Researcher: The target is an AlpA family phage regulatory protein from Paraburkholderia, possibly just one domain of it, and the binder is a nanobody.

Target: MSAAQSAPRASLPSEGFVCRNQLLEVIPFSASTLARRVADGSFPKPIRVSKRLNAWNVRDVRAFIDSLDANA

Starting design: QVQLVESGGGLVQAGGSLRLSCAASGRISSNEIFGWFRQAPGKEREIVGAIFVVVGEIYYADSVRGRVTISRDYAQNTVYLQMNSLKPEDTAVYYCAALDSSRRGQDAYDEDGWYWGQGTQVTVSS

Here is the predicted structure of the unmutated complex.
């Protein structure tokens, strides 16, 4: 197993929800960067499933990714 | 339009096992998270675990980790909670809940964005 090979680069599913760990496989943020950007509004807010579990609608994440491509 | 019906609760001695079922009616393709929650008398409702349907990720709360398993039967639109090594502290009403993929983070509340079953009582005697 190579260092890059715990899994193929995860792709974002076409619909549904992702948890934080899955999101961090797709978006190049640290966990702390994700938390800061959610708090300051520069990344979409999650649905709070519980005190310790958040879920992001894939449509919001995809819109964020698409906005980066348009500006990059 | 999802209706959730829990079953499988009951009285069990400490150390025993139960399997709870949550049968979902209606078309399920829009329900993308199923969760099991519980509420003991006088306590806040707490998560037991959840499955993110499309990606297959399963979350377990620390208080039950290693003692519970969530599984799904896609053909019957049913989610299960297998509970082993039950303790008196597991005594609670257990709820199944579902969140469909149309919900977004901006205006969703747990109660507003979720379908909830009516609950099934689990009582663990010492």
């Amino acid at each position: 197993m190579s260092a890059a090979q715990s899994a193929p680069r995860a792709s974002l599913p076409s619909e549904g929800f992702v948890c934080r760990n899955q999101l961090l496989e797709v978006i190049p943020f640290s966990a702390s960067t994700l938390a800061r950007r959610v708090a300051d509004g520069s990344f979409p807010k999650p649905i709070r499933v519980s005190k310790r579990l958040n879920a992001w609608n894939v449509r919001d994440v995809r819109a964020f990714i698409d906005s980066l491509d348009a500006n990059a | 339009q999802v209706q959730l019906v829990e079953s499988g609760g009951g009285l069990v001695q400490a150390g025993g096992s139960l399997r709870l079922s949550c049968a979902a009616s209606g078309r399920i393709s829009s329900n993308e998270i199923f969760g099991w929650f519980r509420q003991a008398p006088g306590k806040e409702r707490e998560i037991v675990g959840a499955i993110f349907v499309v990606v297959g990720e399963i979350y377990y709360a620390d208080s039950v980790r290693g003692r519970v398993t969530i599984s799904r039967d896609y053909a019957q639109n049913t989610v299960y909670l297998q509970m082993n090594s039950l303790k008196p502290e597991d005594t609670a009403v257990y709820y199944c809940a579902a969140l469909d993929s149309s919900r977004r983070g901006q205006d969703a509340y747990d109660e507003d964005g979720w379908y909830w079953g009516q609950g099934t009582q689990v009582t663990v005697s010492s």

How does the nanobody sit?

Modeller: Numbering each chain sequentially, rather than by an antibody scheme, F52 in CDR2 lies against target F17, V18, C19, L53 and A55. Binder E32 and I33 in CDR1 and L99 in CDR3 also meet F17. CDR3 hydrogen-bonds to target N57 and forms a salt bridge with D60, while framework E44 pairs with target K51. All structures and binding effects here are computed and would need experiments to confirm them.

Researcher: Binder I33 rests on target F17, and Y59 in CDR2 on target L53. Is the variant with I33P and Y59R predicted to be the better binder?

Modeller: No, predicted worse, with no reliable placement on the target. Proline may distort CDR1, or arginine may suit the nonpolar L53 poorly. The pair is dropped.

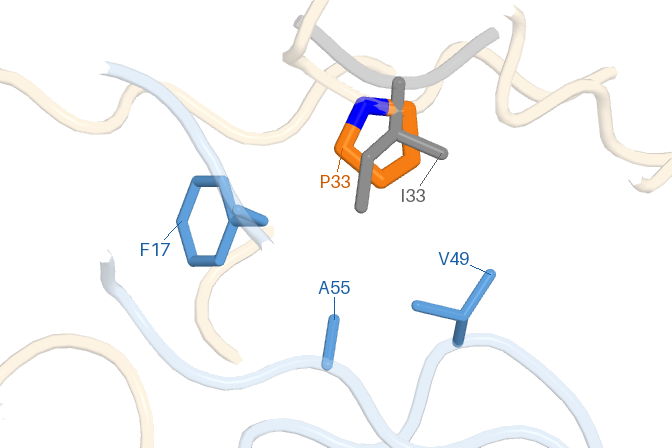
I33P beside target F17, V49 and A55, with the old side chain gray, the new one orange and target residues blue. Here and below, any dashes link polar atoms that lie close in one sampled model; the text goes by what most predictions agree on, which may be fewer bonds.

Researcher: Binder V54 in CDR2 grazes target P13, E15 and G16. R104 in CDR3 contacts target N57 and pairs with D60, near the like-charged R59. Do V54P and R104I leave the predicted affinity intact?

Modeller: No, predicted affinity drops, and the pose becomes uncertain. Proline restricts the backbone and isoleucine cannot form a salt bridge, so either could be responsible.

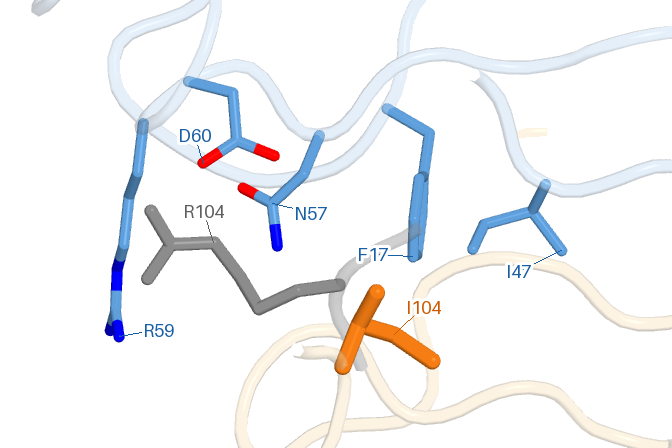
R104I with target F17, I47, N57, R59 and D60.

Researcher: Suppose R104S replaces that arginine, alongside D100E at a CDR3 residue that skims target F17. Would this variant bind weaker or stronger than the starting design?

Modeller: Probably neither; they are predicted roughly equal, so the start stays. E100 still skims F17, and S104 only brushes target I47, R59 and D60. Binder S102 gains a backbone hydrogen bond to R59, which may offset the lost salt bridge.

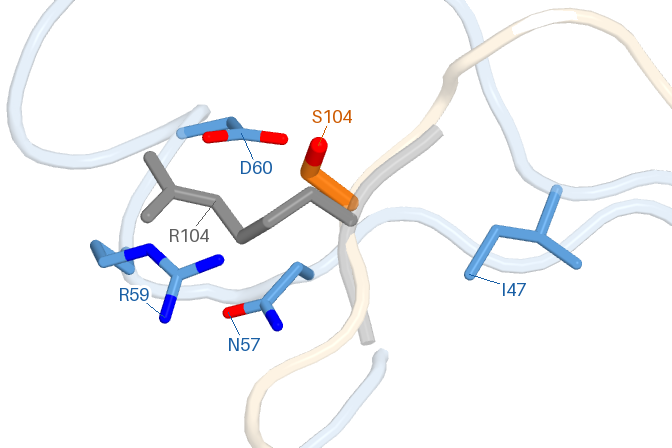
R104S with target I47, N57, R59 and D60.

Researcher: F52K changes the ring lying across target F17, V18 and C19, S101L the CDR3 serine with a backbone hydrogen bond to target N57, and R104L the partner of target D60. Is this variant predicted to bind less well?

Modeller: Yes, far less well, and no convincing complex emerges. Putting lysine on a nonpolar patch is plausibly costly, but these mutations cannot be separated here.

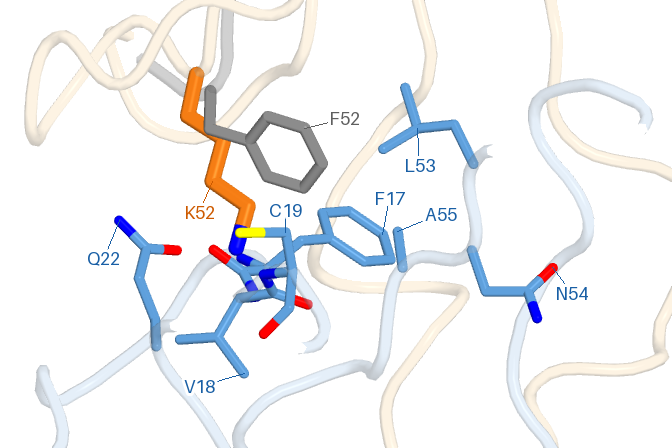
F52K, laid onto the earlier design's pose, with target F17, V18, C19, L53 and A55.

Researcher: Binder E57 in CDR2 leans on target Q22, L99 on target F17 and I47, and S102 just reaches target N57. Is the variant with E57D, L99F and S102H predicted better?

Modeller: No, predicted comparable, and it isn't kept. F99 retains both partners, suggesting room for a larger hydrophobe. D57 scarcely reaches Q22, and H102 has no lasting contact. Binder S101 loses its hydrogen bond but meets F17, while E32 draws away from target G16 and the like-charged E15.

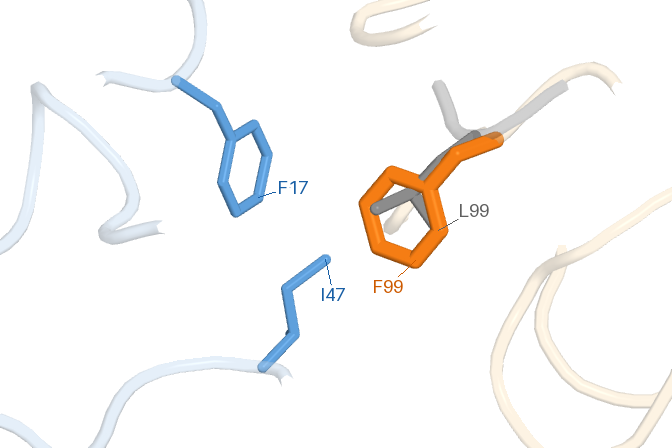
L99F with target F17 and I47.

Researcher: V55 in CDR2 touches target P13 and Q22. Does V55L preserve the predicted affinity?

Modeller: Yes, it is predicted intact, without a gain, so valine stays. Leucine keeps Q22 but loses P13, and binder E57 picks up target C19. That looks like an even trade.

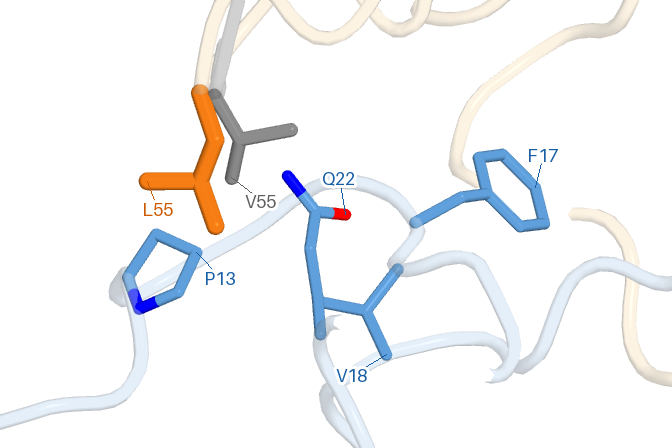
V55L with target P13, F17, V18 and Q22.

Researcher: What about V54A, at the valine grazing target P13, E15 and G16? Would it bind weaker or stronger?

Modeller: Much stronger, the prediction says, making it the best design so far. Alanine settles against P13, and binder E32 no longer sits near target E15. A smaller side chain probably lets CDR2 fit more closely. Easing the repulsion may help, though that also happened in the L99F variant without a net gain.

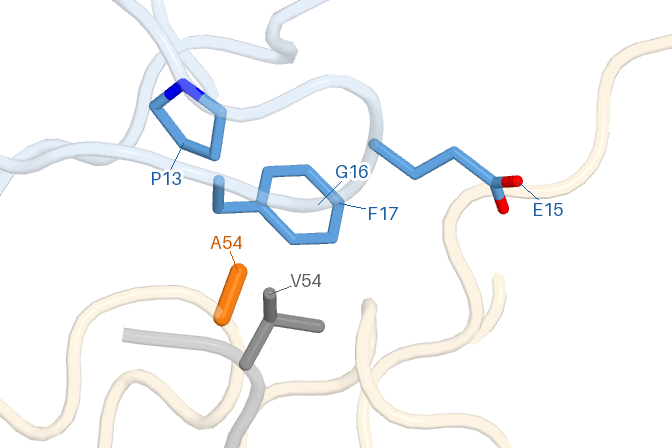
V54A with target P13, E15, G16 and F17.

Researcher: On that design, F52R replaces the ring on the patch around target F17, and I58V shortens a CDR2 residue with no consistent target contact. Is this variant expected to bind less well?

Modeller: Yes, predicted far worse, with no dependable pose. I58V is the conservative change, so the likelier cause is exchanging an aromatic ring for a charge on a nonpolar surface.

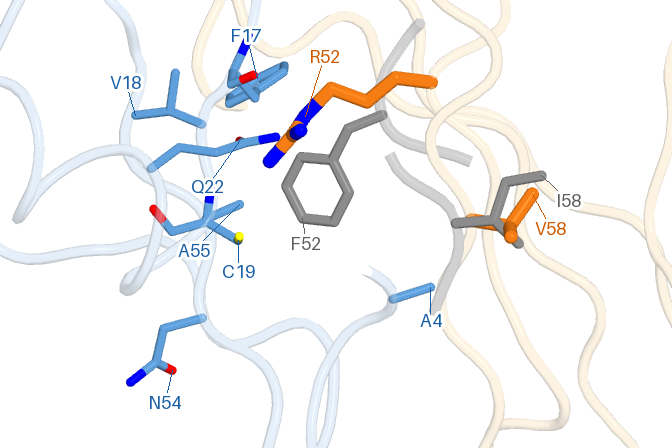
F52R and I58V, laid onto the earlier design's pose, with target F17, V18, C19, Q22 and A55.

Researcher: I33L alters the CDR1 contact with target F17, and Y109I a CDR3 residue that doesn't regularly meet the target. Is this variant predicted to be the better binder?

Modeller: Yes, predicted better, and both mutations join V54A. L33 still rests on F17, I109 makes no stable contact, and binder S101 now reaches target G16. Leucine may fit F17 more comfortably, although position 109 could be acting indirectly on CDR3.

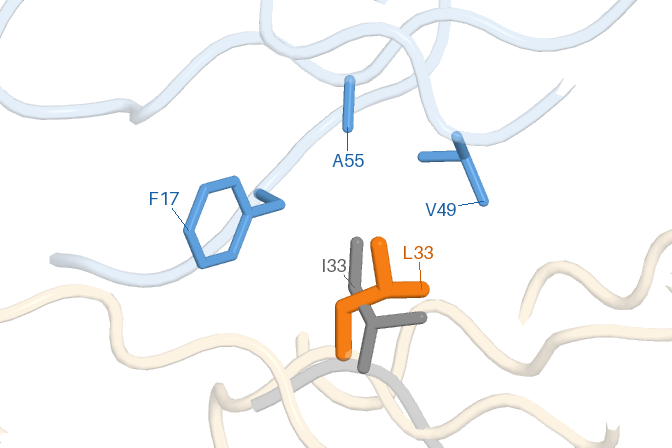
I33L with target F17, V49 and A55.

Researcher: Binder A54 sits against target P13. Does A54L leave the predicted affinity intact?

Modeller: No, it falls in the prediction, so alanine stays. Leucine touches both P13 and E15, and binder N31 gains a hydrogen bond to E15, while binder E57 shifts from target Q22 to C19. Extra contact doesn't ensure a better fit: the bulk probably displaces CDR2.

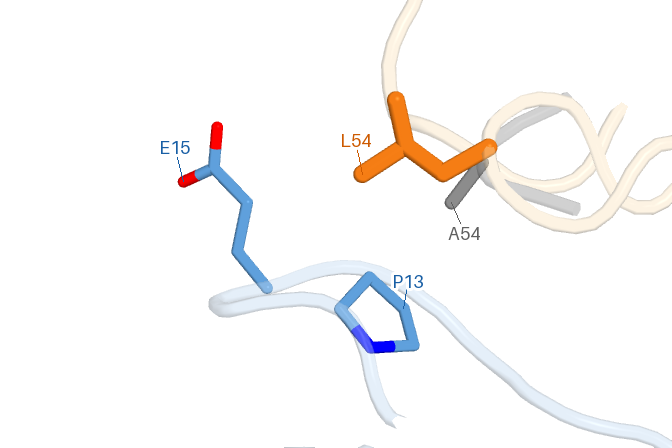
A54L with target P13 and E15.

Researcher: Binder S29 in CDR1 brushes target E15, L99 contacts target F17 and I47, and S102 now brushes target R59. With S29P, L99I and S102D, would binding be weaker or stronger than in the best design so far?

Modeller: Weaker, most likely, by the prediction. P29 loses its light contact, and I99 keeps both partners. D102 forms a salt bridge with R59 but also approaches the negative E15. That repulsion could cancel the benefit, and the proline or branched isoleucine may strain its loop.

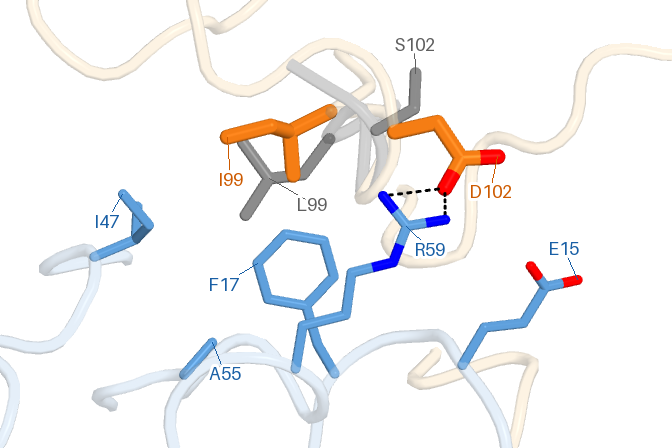
L99I and S102D with target E15, F17, I47, A55 and R59.

Researcher: In CDR2, A50 lightly touches target L53, V55 meets target P13 and Q22, and Y59 lies on L53. Is the variant with A50L, V55A and Y59K predicted to bind less well?

Modeller: Yes, far less well. Binder L50 only skims target V49 and L53, binder A55 keeps Q22 but loses P13, and K59 lies against target C19 and L53. V55L lost P13 without evident cost, so crowding at 50 or a charge beside nonpolar residues may matter more.

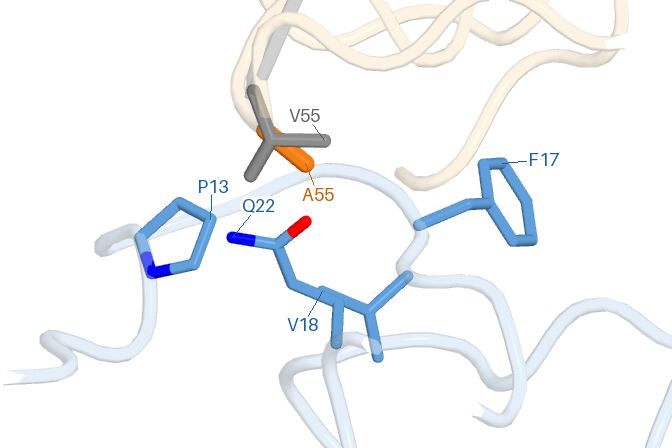
V55A with target P13, F17, V18 and Q22.

Researcher: Binder L33 rests on target F17. Is L33R alone predicted to give a better binder?

Modeller: No, predicted far worse, and the nanobody has no well-defined position. This single mutation suggests that the site needs a nonpolar side chain, since arginine's charge would be hard to satisfy against the ring.

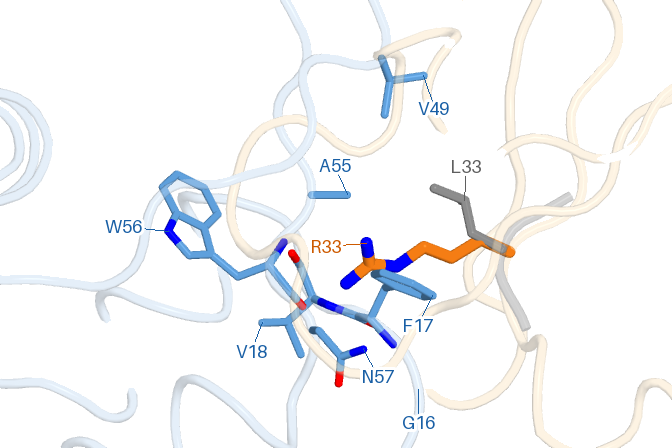
L33R, laid onto the earlier design's pose, with target G16, F17, V18, V49 and A55.

Researcher: Binder S101 touches target G16 and F17, and its backbone hydrogen-bonds to target N57. Does S101L by itself preserve the predicted affinity?

Modeller: No, predicted affinity drops sharply. Leucine touches target E15, G16 and F17, but the hydrogen bond disappears. The L99F variant lost that bond and held level, so crowding of CDR3 is probably part of the cost. This mutation could also account for much of the F52K variant's decline.

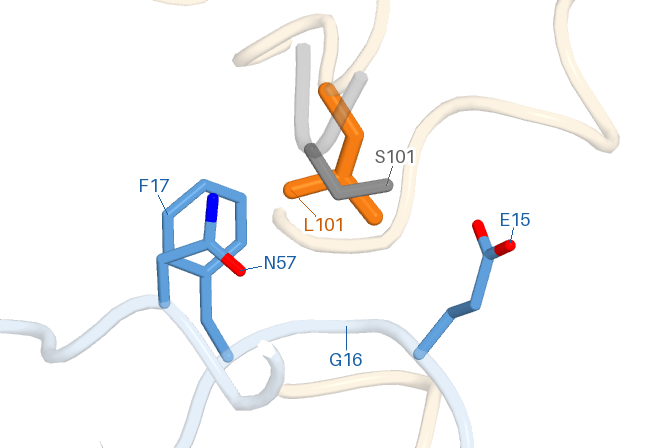
S101L with target E15, G16, F17 and N57.

Researcher: G56 in CDR2 has no persistent contact with the target. Would G56D bind weaker or stronger?

Modeller: Probably neither; the predictions are about level, and glycine stays. Aspartate also finds no partner, which may explain the tolerance. Binder R104 moves away from target R59, with no apparent benefit.

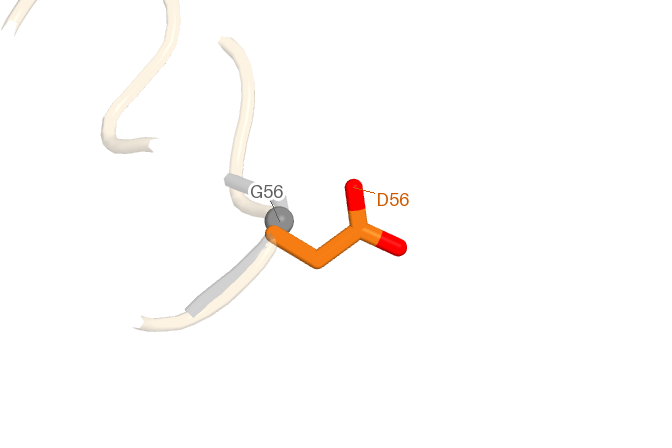
G56D, with no target residue close enough to be drawn.

Researcher: Binder L33 lies on target F17, E57 on target Q22, and S102 grazes target R59. Is a variant combining L33R, E57L and S102R expected to bind less well?

Modeller: Yes, predicted much worse, without a trustworthy pose. L33R did that alone, so we learn little about the other mutations except that they don't rescue it.

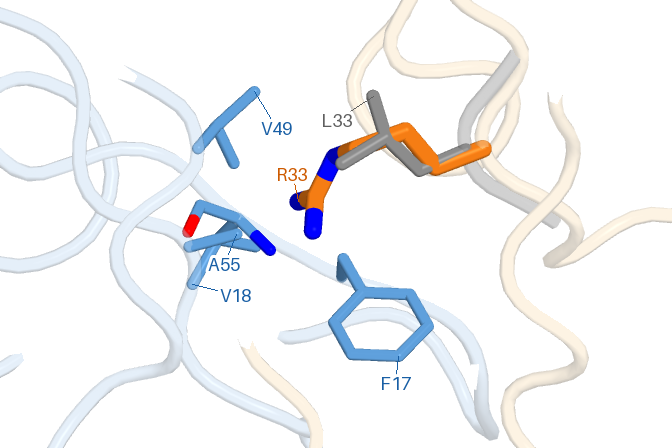
L33R, laid onto the earlier design's pose, with target F17, V18, V49 and A55.

Researcher: Binder S29 skims target E15, L99 meets target F17 and I47, and D100 skims F17. Is the variant with S29N, L99P and D100Y predicted better?

Modeller: No, predicted far worse. P99 keeps both partners, but N29 and Y100 have no lasting contact, and binder S101 leaves target G16. Such modest changes hardly explain the drop; proline may be reshaping the base of CDR3.

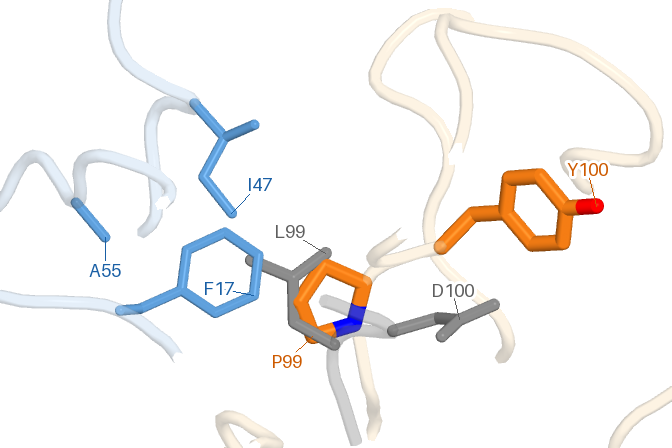
L99P and D100Y with target F17, I47 and A55.

Researcher: In CDR1, N31 contacts target E15 and E32 now just brushes target F17, while Q106 in CDR3 has no regular partner. Do N31I, E32G and Q106G leave the predicted affinity intact?

Modeller: Predicted affinity actually increases, and all three are kept. I31 has no steady partner, G32 still brushes F17, and G106 grazes target K45 and P46. Binder S101 leaves target G16 and F17, but contacts seen at the start return: binder E44 with target K51, R103's backbone with target N57, and R104 against target D60. Glycines may let the loops settle differently, though no single mutation can be credited.

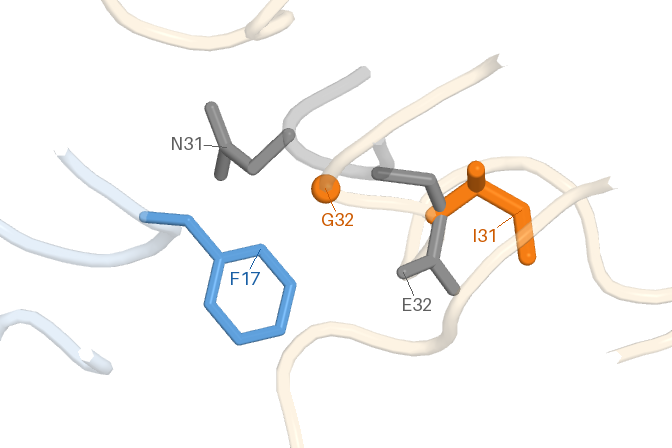
N31I and E32G near target F17, with the old binder laid onto the new pose.

Researcher: Which design is best overall?

Modeller: That one, carrying N31I, E32G, I33L, V54A, Q106G and Y109I. It is predicted to bind far better than the start, with a confidently modelled interface.

Final design: QVQLVESGGGLVQAGGSLRLSCAASGRISSIGLFGWFRQAPGKEREIVGAIFVAVGEIYYADSVRGRVTISRDYAQNTVYLQMNSLKPEDTAVYYCAALDSSRRGGDAIDEDGWYWGQGTQVTVSS

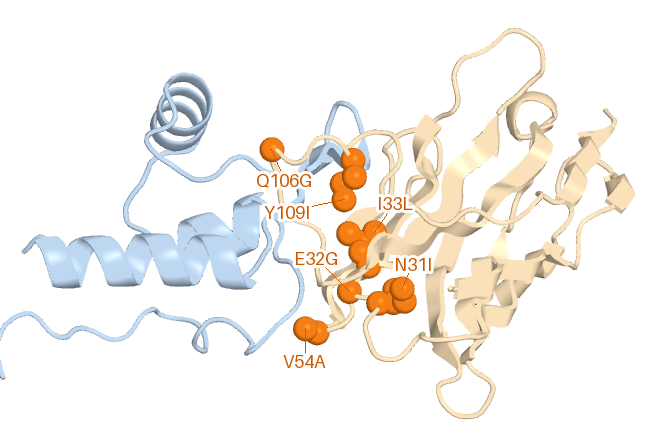
The final complex, with the target pale blue, the binder pale orange and side chains that differ from the start as orange spheres.

Researcher: What does this target want from a binder?

Modeller: The predictions favor nonpolar cover around target F17: binder F52 across that patch, a hydrophobe such as leucine at 33, and leucine or perhaps phenylalanine at 99, reaching target I47. They favor small side chains at 54, where alanine meets target P13, and at 101, where serine's backbone bonds to target N57.

Around that core, binder V55 and E57 meet target Q22, Y59 covers target L53, and W114 lies on target V49. Framework E44 and D62 pair with target K51 and R52, whereas a salt bridge from binder 104 appears dispensable.

The clearest things to avoid are arginine at 33 and leucine at 54 or 101. Positive charges at 52 or 59 and prolines in the binding loops also fare poorly in the predictions, though they appear only alongside other mutations.